# Side-chain replacements in an antibody Fv modelled against thioredoxin

The starting design is an antibody Fv that sits over the active-site region of thioredoxin. All structures and outcomes here are computed, so each verdict reflects a prediction and not a measured affinity.

Target sequence: MVLAITDQTFEEEVLKSTQPVLVDLWAPWCGPCRMVGPIIESLSEKNKGKFKFCKLNVDENQRIASSYNIMSIPTLMFFKDSKVVDMVVGAVPEEALQQKIDSLLS

Starting design: VH: EVQLVESGGGLVQPGRSLRLSCAASGFTFSKHIMHWVRQVPGKGLEWVSGISKGGLLIGYVKSVKGRFTISRDNAKNSLYLQMNSLRAEDTALYYCVKIYVEEDGHPFFDSWGQGTLVTVSS VL: DIQMTQSPSTLSASVGDRVTITCRASQSIINYLAWYQQKPGKAPKFLIYKASTLERGTPSRFSGSGDGTEFSLTISSLQPDDFATYYCLELFGLPSTFGQGTKVEIK

Predicted complex (target, then binder):
């Protein structure tokens, strides 16, 4: 399942997570973001228990996106041990994202 | 009662700069995506630039990228377009446009100003 | 950037005719498409969004259809008020792109 987070819940849900976290930065008006959403949902089921999946609506929650210097969406941030360890900018295929997930789990 | 009033247009020589302003009223400006759209008189519409609610996300049409800068001041309910290195092909009527985003996320242009004319000519 | 190809450029028709205008996108935009009407000297008027949803004040003779890359605007029985230029607009994010327009003229 993909957890909807806010600027206020980001620290608890992402930085304090004991699992690696993928954060989907999106907005409702962003067409490519709407294509990525189902992909992230699929990945969340395939990697249940191993990887945490979050989404942040950056139109309503701008502080985190600004602090990480996000200039375009969709952007996928990968966190491990309270740090950004990878970013993917733009819409990408599920297989490419699964490969990144696999590399972070090994 | 939404009002969008553009200003700052005029006649300028190529290579010069202009700054367009759009004063907004009748709605909560800070809650809306804003765009600039231009139209050469007698010709079609061209999207120029857009800016998200808080100013974080910005887009430009390829022909103006690097020359034009969109910005907003939510405290002053104002949208701006800084136009540098102007070219003859930038001659157009420039519209300020308010974006409405539906509950399901779909955007559309719901309100337009009357435009401000920019003429770039030697 | 997404290219929008709108056709025809000009359409001659009589009051009462059924007219159809098409737009094709260079890539899928799902249903992030809107239609606008513009009369000379005026700002564009919003007609349809989500490819097929009529704006509150749009007469029911207007309809939109399509998804993905192929879209159309149909006026079922053309009225005198409908002689204007029509534009499609993709709103699939930033940047956005207008079609080149279709002028509907009286025959």
């Amino acid at each position: 399942m993909v957890l909807a987070i806010t600027d206020q819940t980001f620290e608890e849900e992402v930085l304090k997570s004991t699992q690696p976290v993928l954060v989907d930065l999106w907005a409702p008006w962003c067409g490519p973001c709407r294509m990525v959403g189902p992909i992230i949902e699929s990945l969340s089921e395939k990697n249940k228990g191993k990887f945490k999946f979050c989404k942040l609506n950056v139109d309503e929650n701008q502080r985190i996106a600004s602090s990480y210097n996000i200039m375009s969406i969709p952007t996928l941030m990968f966190f491990k041990d309270s740090k950004v360890v990878d970013m993917v900018v733009g819409a990408v295929p599920e297989e490419a994202l699964q490969q990144k997930i696999d590399s972070l789990l090994s | 009662e939404v009002q969008l009033v553009e200003s700052g247009g005029g006649l300028v020589q190529p290579g010069r700069s202009l700054r367009l302003s759009c004063a907004a009223s009748g709605f909560t400006f800070s809650k809306h995506i804003m765009h600039w759209v231009r139209q050469v008189p007698g010709k079609g519409l061209e999207w120029v630039s857009g800016i998200s609610k808080g100013g974080l996300l910005i887009g430009y049409v390829k022909s103006v990228k690097g020359r034009f800068t969109i910005s907003r001041d939510n405290a002053k309910n104002s949208l701006y377009l800084q136009m540098n290195s102007l070219r003859a092909e930038d001659t157009a009527l420039y519209y300020c446009v308010k974006i409405y985003v539906e509950e399901d996320g779909h955007p559309f242009f719901d309100s337009w100003g009357q435009g401000t004319l920019v003429t770039v000519s030697s | 950037d997404i290219q929008m190809t709108q056709s025809p450029s000009t359409l001659s028709a009589s009051v009462g005719d059924r007219v159809t205008i098409t737009c094709r996108a260079s890539q899928s935009i799902i249903n992030y498409l809107a239609w606008y009407q513009q009369k000379p000297g005026k700002a564009p008027k919003f007609l349809i969004y989500k490819a097929s949803t009529l704006e509150r004040g749009t007469p029911s003779r207007f309809s939109g259809s399509g998804d993905g890359t192929e879209f159309s605007l149909t006026i079922s029985s053309l009225q005198p008020d409908d002689f204007a230029t029509y534009y499609c607009l993709e709103l699939f994010g930033l940047p956005s792109t207008f079609g080149q327009g279709t002028k509907v003229e009286i025959k």

Residues are numbered sequentially along each chain, without an antibody numbering scheme.

Heavy-chain I33, L57, V101 and P107 and light-chain L94 surround target W29, a loop residue. Light-chain I30, Y32 and F92 cover the adjoining target helix at G31, P32 and M35, while heavy-chain D104 hydrogen-bonds to the backbone of target R34. Heavy-chain K53 forms salt bridges with target D59 and E60, L56 rests against target A65 and S66, and L57 also reaches target S72 and I73. Each design is compared with the template, the best sequence so far.

## 1. Heavy-chain position 101

Replacing heavy-chain V with I at position 101 sharply decreases predicted affinity. V101 lies against target W29, whereas the variant cannot be placed reliably. Isoleucine adds only a methylene group, which suggests little spare room beside the indole ring.

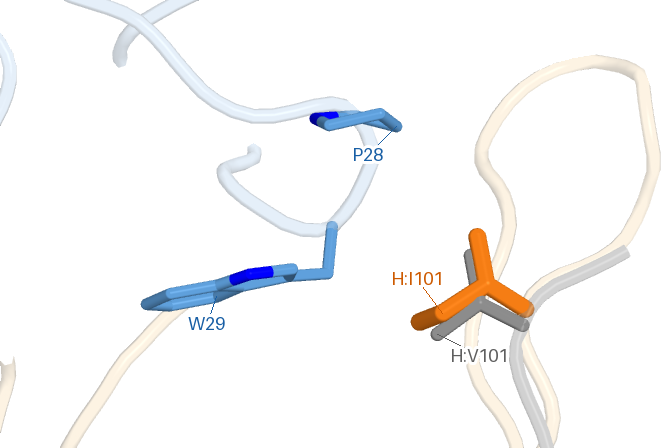
Heavy-chain V to I at position 101 near target P28 and W29, with the old side chain in gray, the new one in orange and target residues in blue. In every panel, a dashed line is a polar contact in that particular model; the text follows the consensus of the predictions, so the two can differ.

## 2. Light-chain position 53

With light-chain T to N at position 53, the design is much less likely to bind, by the model. T53 has no persistent target contact, yet the variant's placement becomes uncertain. The contacts do not explain this loss.

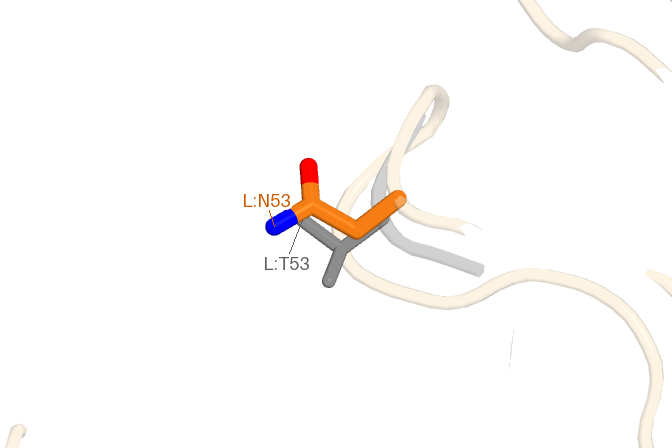
Light-chain T to N at position 53, overlaid on the template's pose, with no target residue near enough to show.

## 3. Light-chain position 30

Light-chain I to F at position 30 brings a large predicted loss. I30 contacts target M35, and the phenylalanine variant has no dependable pose. Both side chains are hydrophobic, so the difficulty may be the rigid ring's shape.

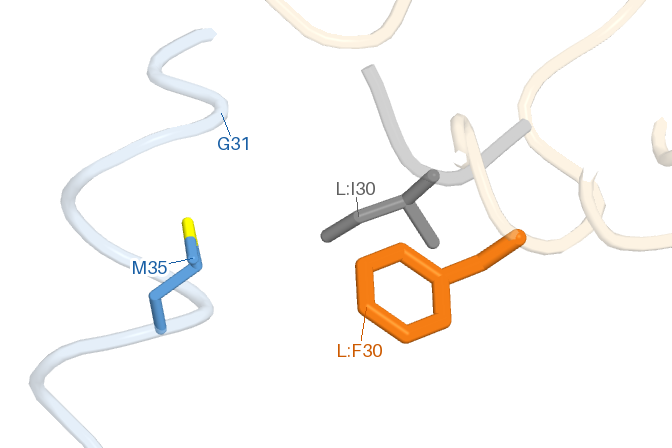
Light-chain I to F at position 30, beside target G31 and M35.

## 4. Heavy-chain position 57 and light-chain position 92

This design combines heavy-chain L to H at position 57 with light-chain F to V at position 92, and scores far below the template. L57 touches target W29, S72 and I73, while F92 covers target G31, P32 and M35. The model cannot settle on a pose for the variant. Added polarity at 57 or reduced bulk at 92 could be responsible.

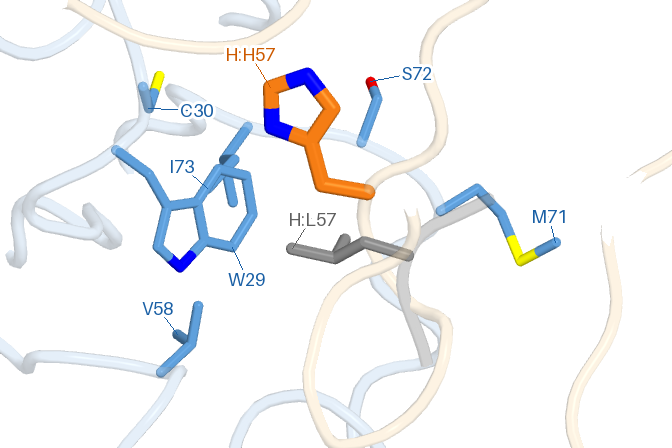
Heavy-chain L to H at position 57, among target W29, V58, M71, S72 and I73.

## 5. Light-chain position 92

Light-chain F to H at position 92 is predicted to destabilize the complex severely. No reliable pose remains. Histidine keeps a ring but is smaller and more polar, and probably suits the nonpolar surface of target G31, P32 and M35 less well.

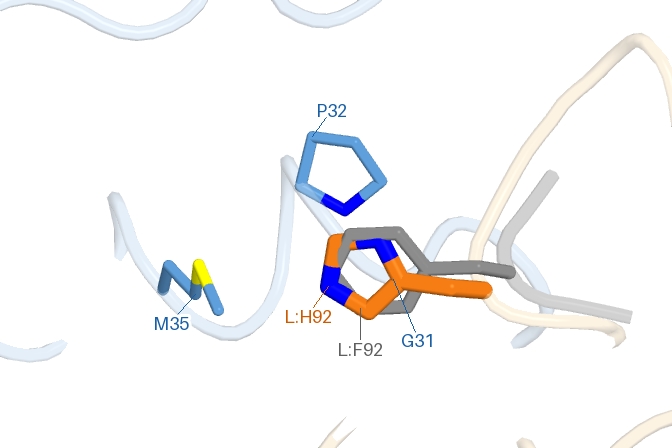
Light-chain F to H at position 92, overlaid on the template's pose beside target G31, P32 and M35.

## 6. Heavy-chain position 33

Predicted affinity decreases steeply with heavy-chain I to D at position 33. I33 helps enclose target W29, and the variant's position on the target is unresolved. Aspartate likely trades a hydrophobic contact for a charge that is costly to bury, close to the acidic target D59.

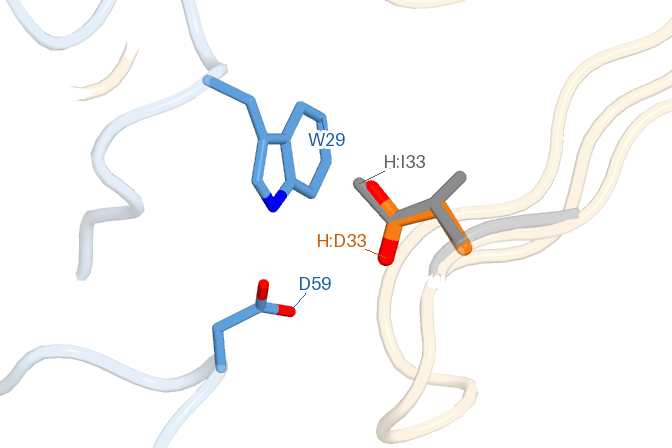
Heavy-chain I to D at position 33, overlaid on the template's pose near target W29 and D59.

## 7. Heavy-chain positions 53 and 54

Heavy-chain K to T at position 53, together with G to Q at position 54, gives a large predicted loss. In the template, K53 pairs with target D59 and E60, and G54 grazes target Q62. The variant yields no trustworthy pose. Threonine cannot form salt bridges, but the glutamine may also contribute.

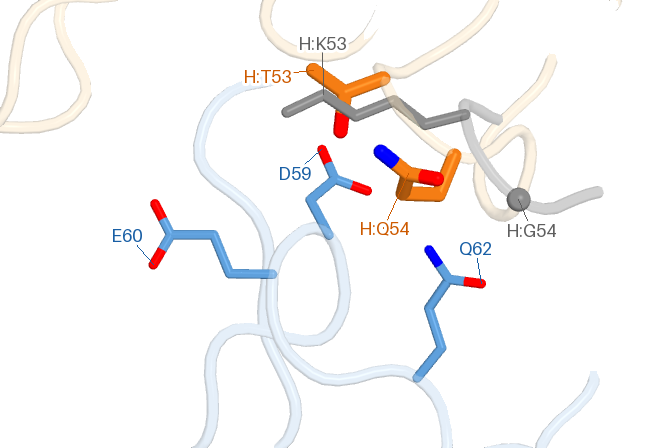
Heavy-chain K to T at position 53 and G to Q at position 54, near target D59, E60 and Q62.

## 8. Heavy-chain position 55

Heavy-chain G to S at position 55 leaves predicted affinity essentially unchanged. The glycine's marginal contact with target Q62 disappears, while heavy-chain L56 gains one with target V58. A small side chain appears tolerable here, but the template keeps glycine.

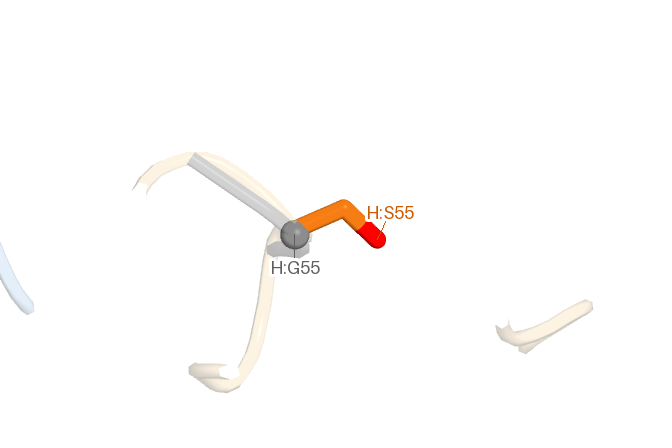
Heavy-chain G to S at position 55, with no target residue within drawing range.

## 9. Light-chain position 30

With light-chain I to M at position 30, predicted affinity increases. Both residues contact target M35, so the gain may come from fit: flexible, unbranched methionine could adapt to this surface better than isoleucine or phenylalanine. This design becomes the template.

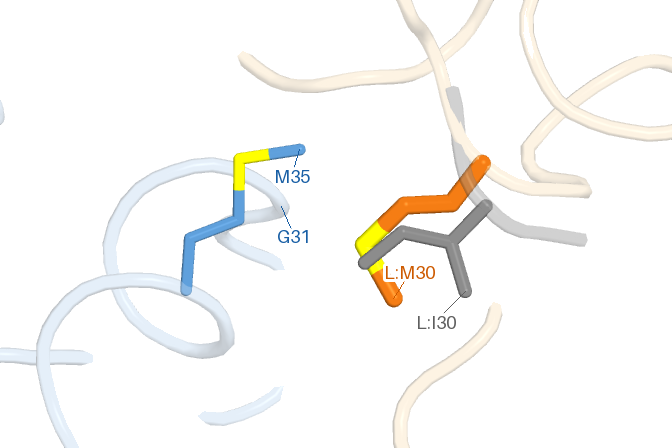
Light-chain I to M at position 30, beside target G31 and M35.

## 10. Heavy-chain position 55

The design carrying heavy-chain G to R at position 55 scores below the template. Neither residue holds a target contact here, so the interface offers no direct explanation. Since serine is tolerated, arginine's size or charge may be the problem.

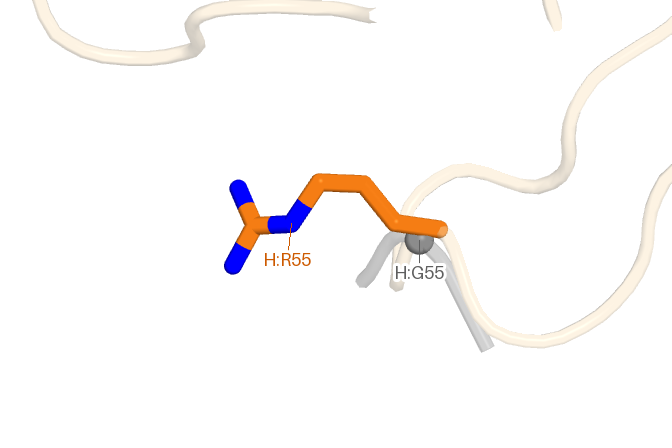
Heavy-chain G to R at position 55, with no target residue close enough to appear.

## 11. Heavy-chain positions 54 and 104

Heavy-chain G to A at position 54 and D to P at position 104 are together predicted to destabilize the complex strongly. A54 contacts target Q62 and P104 has a backbone hydrogen bond with target R34, where this template's residues make only glancing contact. These added contacts do not account for the loss. Either replacement could strain its loop by restricting the backbone.

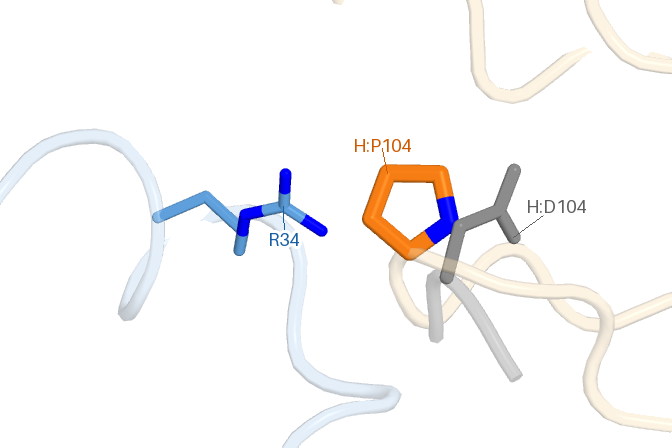
Heavy-chain D to P at position 104, next to target R34.

## 12. Heavy-chain position 99 and light-chain position 93

Heavy-chain I to G at position 99, paired with light-chain G to N at position 93, produces a predicted gain. Position 99 has no lasting target contact before or after. Light-chain G93 only brushes target W29, whereas N93 lies against target P32 and hydrogen-bonds to the backbone of target I73. An amide suits an exposed backbone group, although this design cannot separate the two replacements' effects. Both enter the template.

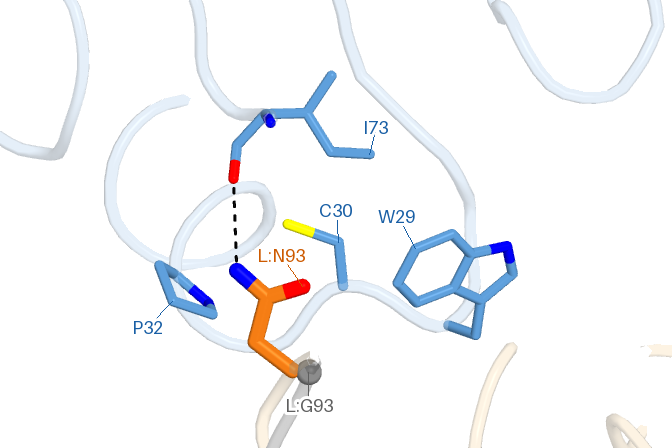
Light-chain G to N at position 93, among target W29, C30, P32 and I73.

## 13. Light-chain position 94

Light-chain L to F at position 94 makes the design more likely to bind, by the model. Both residues contact target W29, and phenylalanine plausibly offers the indole a broader surface while staying fully nonpolar. F94 is carried forward.

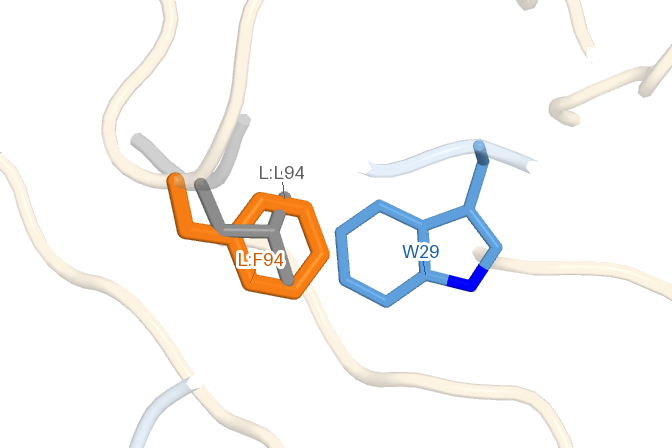
Light-chain L to F at position 94, against target W29.

## 14. Heavy-chain position 52 and light-chain position 93

Combining heavy-chain S to K at position 52 with light-chain N to S at position 93 greatly decreases predicted affinity. S52 sits at the fringe of target W29 and D59, while N93 engages target P32 and I73. The variant cannot be positioned with confidence. Lysine may crowd its site, serine may be too short to reach the I73 backbone, or both.

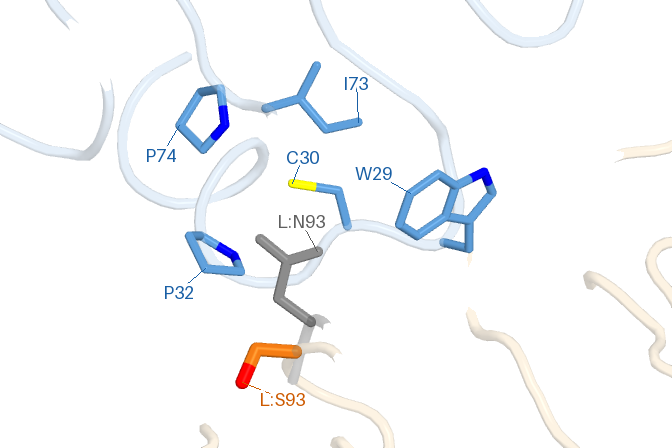
Light-chain N to S at position 93, near target W29, P32, I73 and P74.

## 15. Light-chain position 94

Light-chain F to Y at position 94 scores far below the template. Y94 fails to keep the contact with target W29, and light-chain N93 loses its hydrogen bond to target I73. The added hydroxyl probably fits poorly in a site that accepts leucine and phenylalanine, disturbing the neighbouring residue too.

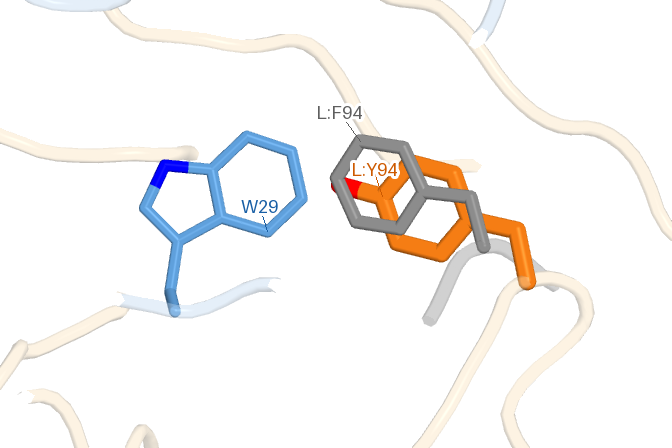
Light-chain F to Y at position 94, beside target W29.

## 16. Heavy-chain position 54

A predicted loss follows heavy-chain G to R at position 54. Arginine contacts target Q62 more fully than glycine, and heavy-chain L56 gains target V58, so the contacts do not explain the result. Every design that replaces G54 fares worse, suggesting that the loop favors glycine's backbone freedom, though only this one isolates the position.

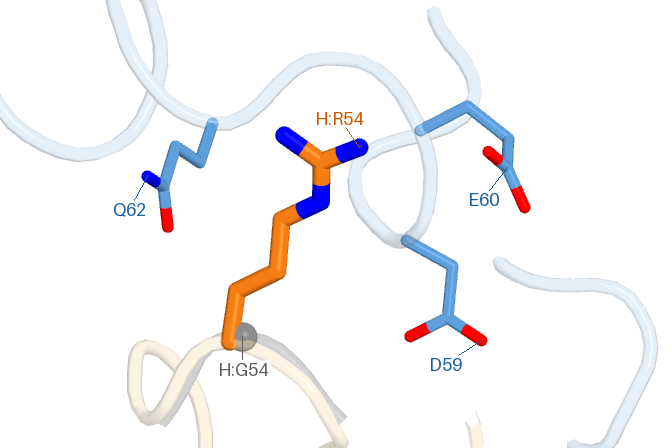
Heavy-chain G to R at position 54, near target D59, E60 and Q62.

## 17. Heavy-chain position 57 and light-chain position 92

Heavy-chain L to I at position 57 with light-chain F to L at position 92 decreases predicted affinity. I57 keeps the leucine's contacts and adds target V58 and M71, while light-chain M30 gains target G31. L92 retains the backbone hydrogen bond to G31 and the contacts with G31 and P32, but no longer reaches target M35. That missing contact may outweigh the additions, although neither replacement is tested alone.

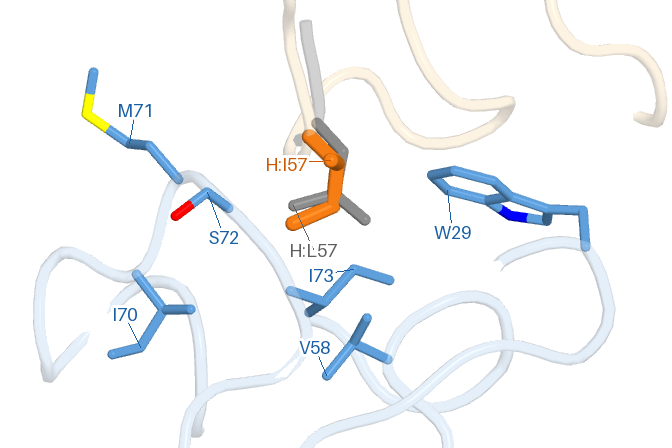
Heavy-chain L to I at position 57, among target W29, V58, M71, S72 and I73.

## 18. Heavy-chain position 108

With heavy-chain F to L at position 108, the design scores level with the template. Neither side chain maintains contact with the target, consistent with a position that accepts either hydrophobic residue. The template retains F108.

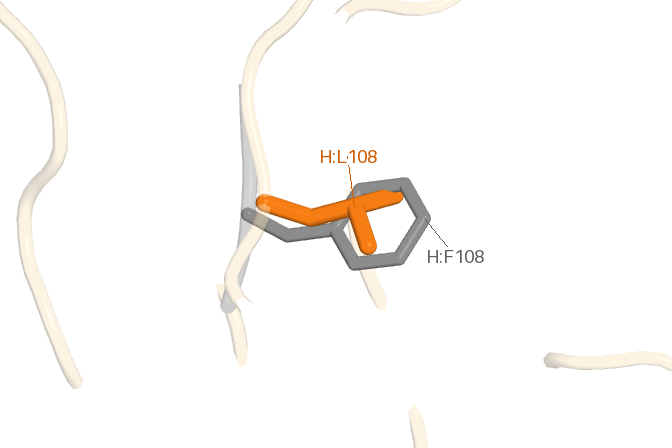
Heavy-chain F to L at position 108, with no target residue near enough to draw.

## The resulting design and the target's preferences

Design 13 is the best overall. It scores far above the starting design, and its interface is predicted with confidence. It carries heavy-chain I to G at position 99 and light-chain I to M at position 30, G to N at position 93 and L to F at position 94.

Final design: VH: EVQLVESGGGLVQPGRSLRLSCAASGFTFSKHIMHWVRQVPGKGLEWVSGISKGGLLIGYVKSVKGRFTISRDNAKNSLYLQMNSLRAEDTALYYCVKGYVEEDGHPFFDSWGQGTLVTVSS VL: DIQMTQSPSTLSASVGDRVTITCRASQSIMNYLAWYQQKPGKAPKFLIYKASTLERGTPSRFSGSGDGTEFSLTISSLQPDDFATYYCLELFNFPSTFGQGTKVEIK

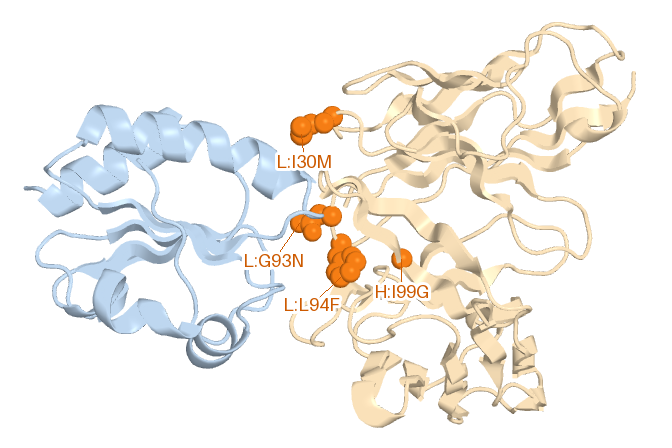
The final complex, with thioredoxin in pale blue, the Fv in pale orange and side chains that differ from the start as orange spheres.

The predictions favor a snug, nonpolar enclosure of target W29, formed by heavy-chain I33, L57, V101 and P107 and light-chain F94. Over target G31, P32 and M35, they favor a large hydrophobic ring at light-chain 92 and flexible methionine at light-chain 30, with light-chain Y32 alongside. The preferred design adds polar anchors: light-chain N93 to the backbone of target I73, heavy-chain D104 to target R34, and heavy-chain K53 to the acidic D59 and E60 patch. The support for N93, K53 and D104 comes from contacts and paired replacements only.

The predictions disfavor charge or a hydroxyl against W29, extra bulk at heavy-chain 101, phenylalanine at light-chain 30 and histidine at light-chain 92. They also favor keeping glycine at heavy-chain 54, a small residue at heavy-chain 55 and threonine at light-chain 53. Additional contacts alone do not ensure a predicted gain on this target.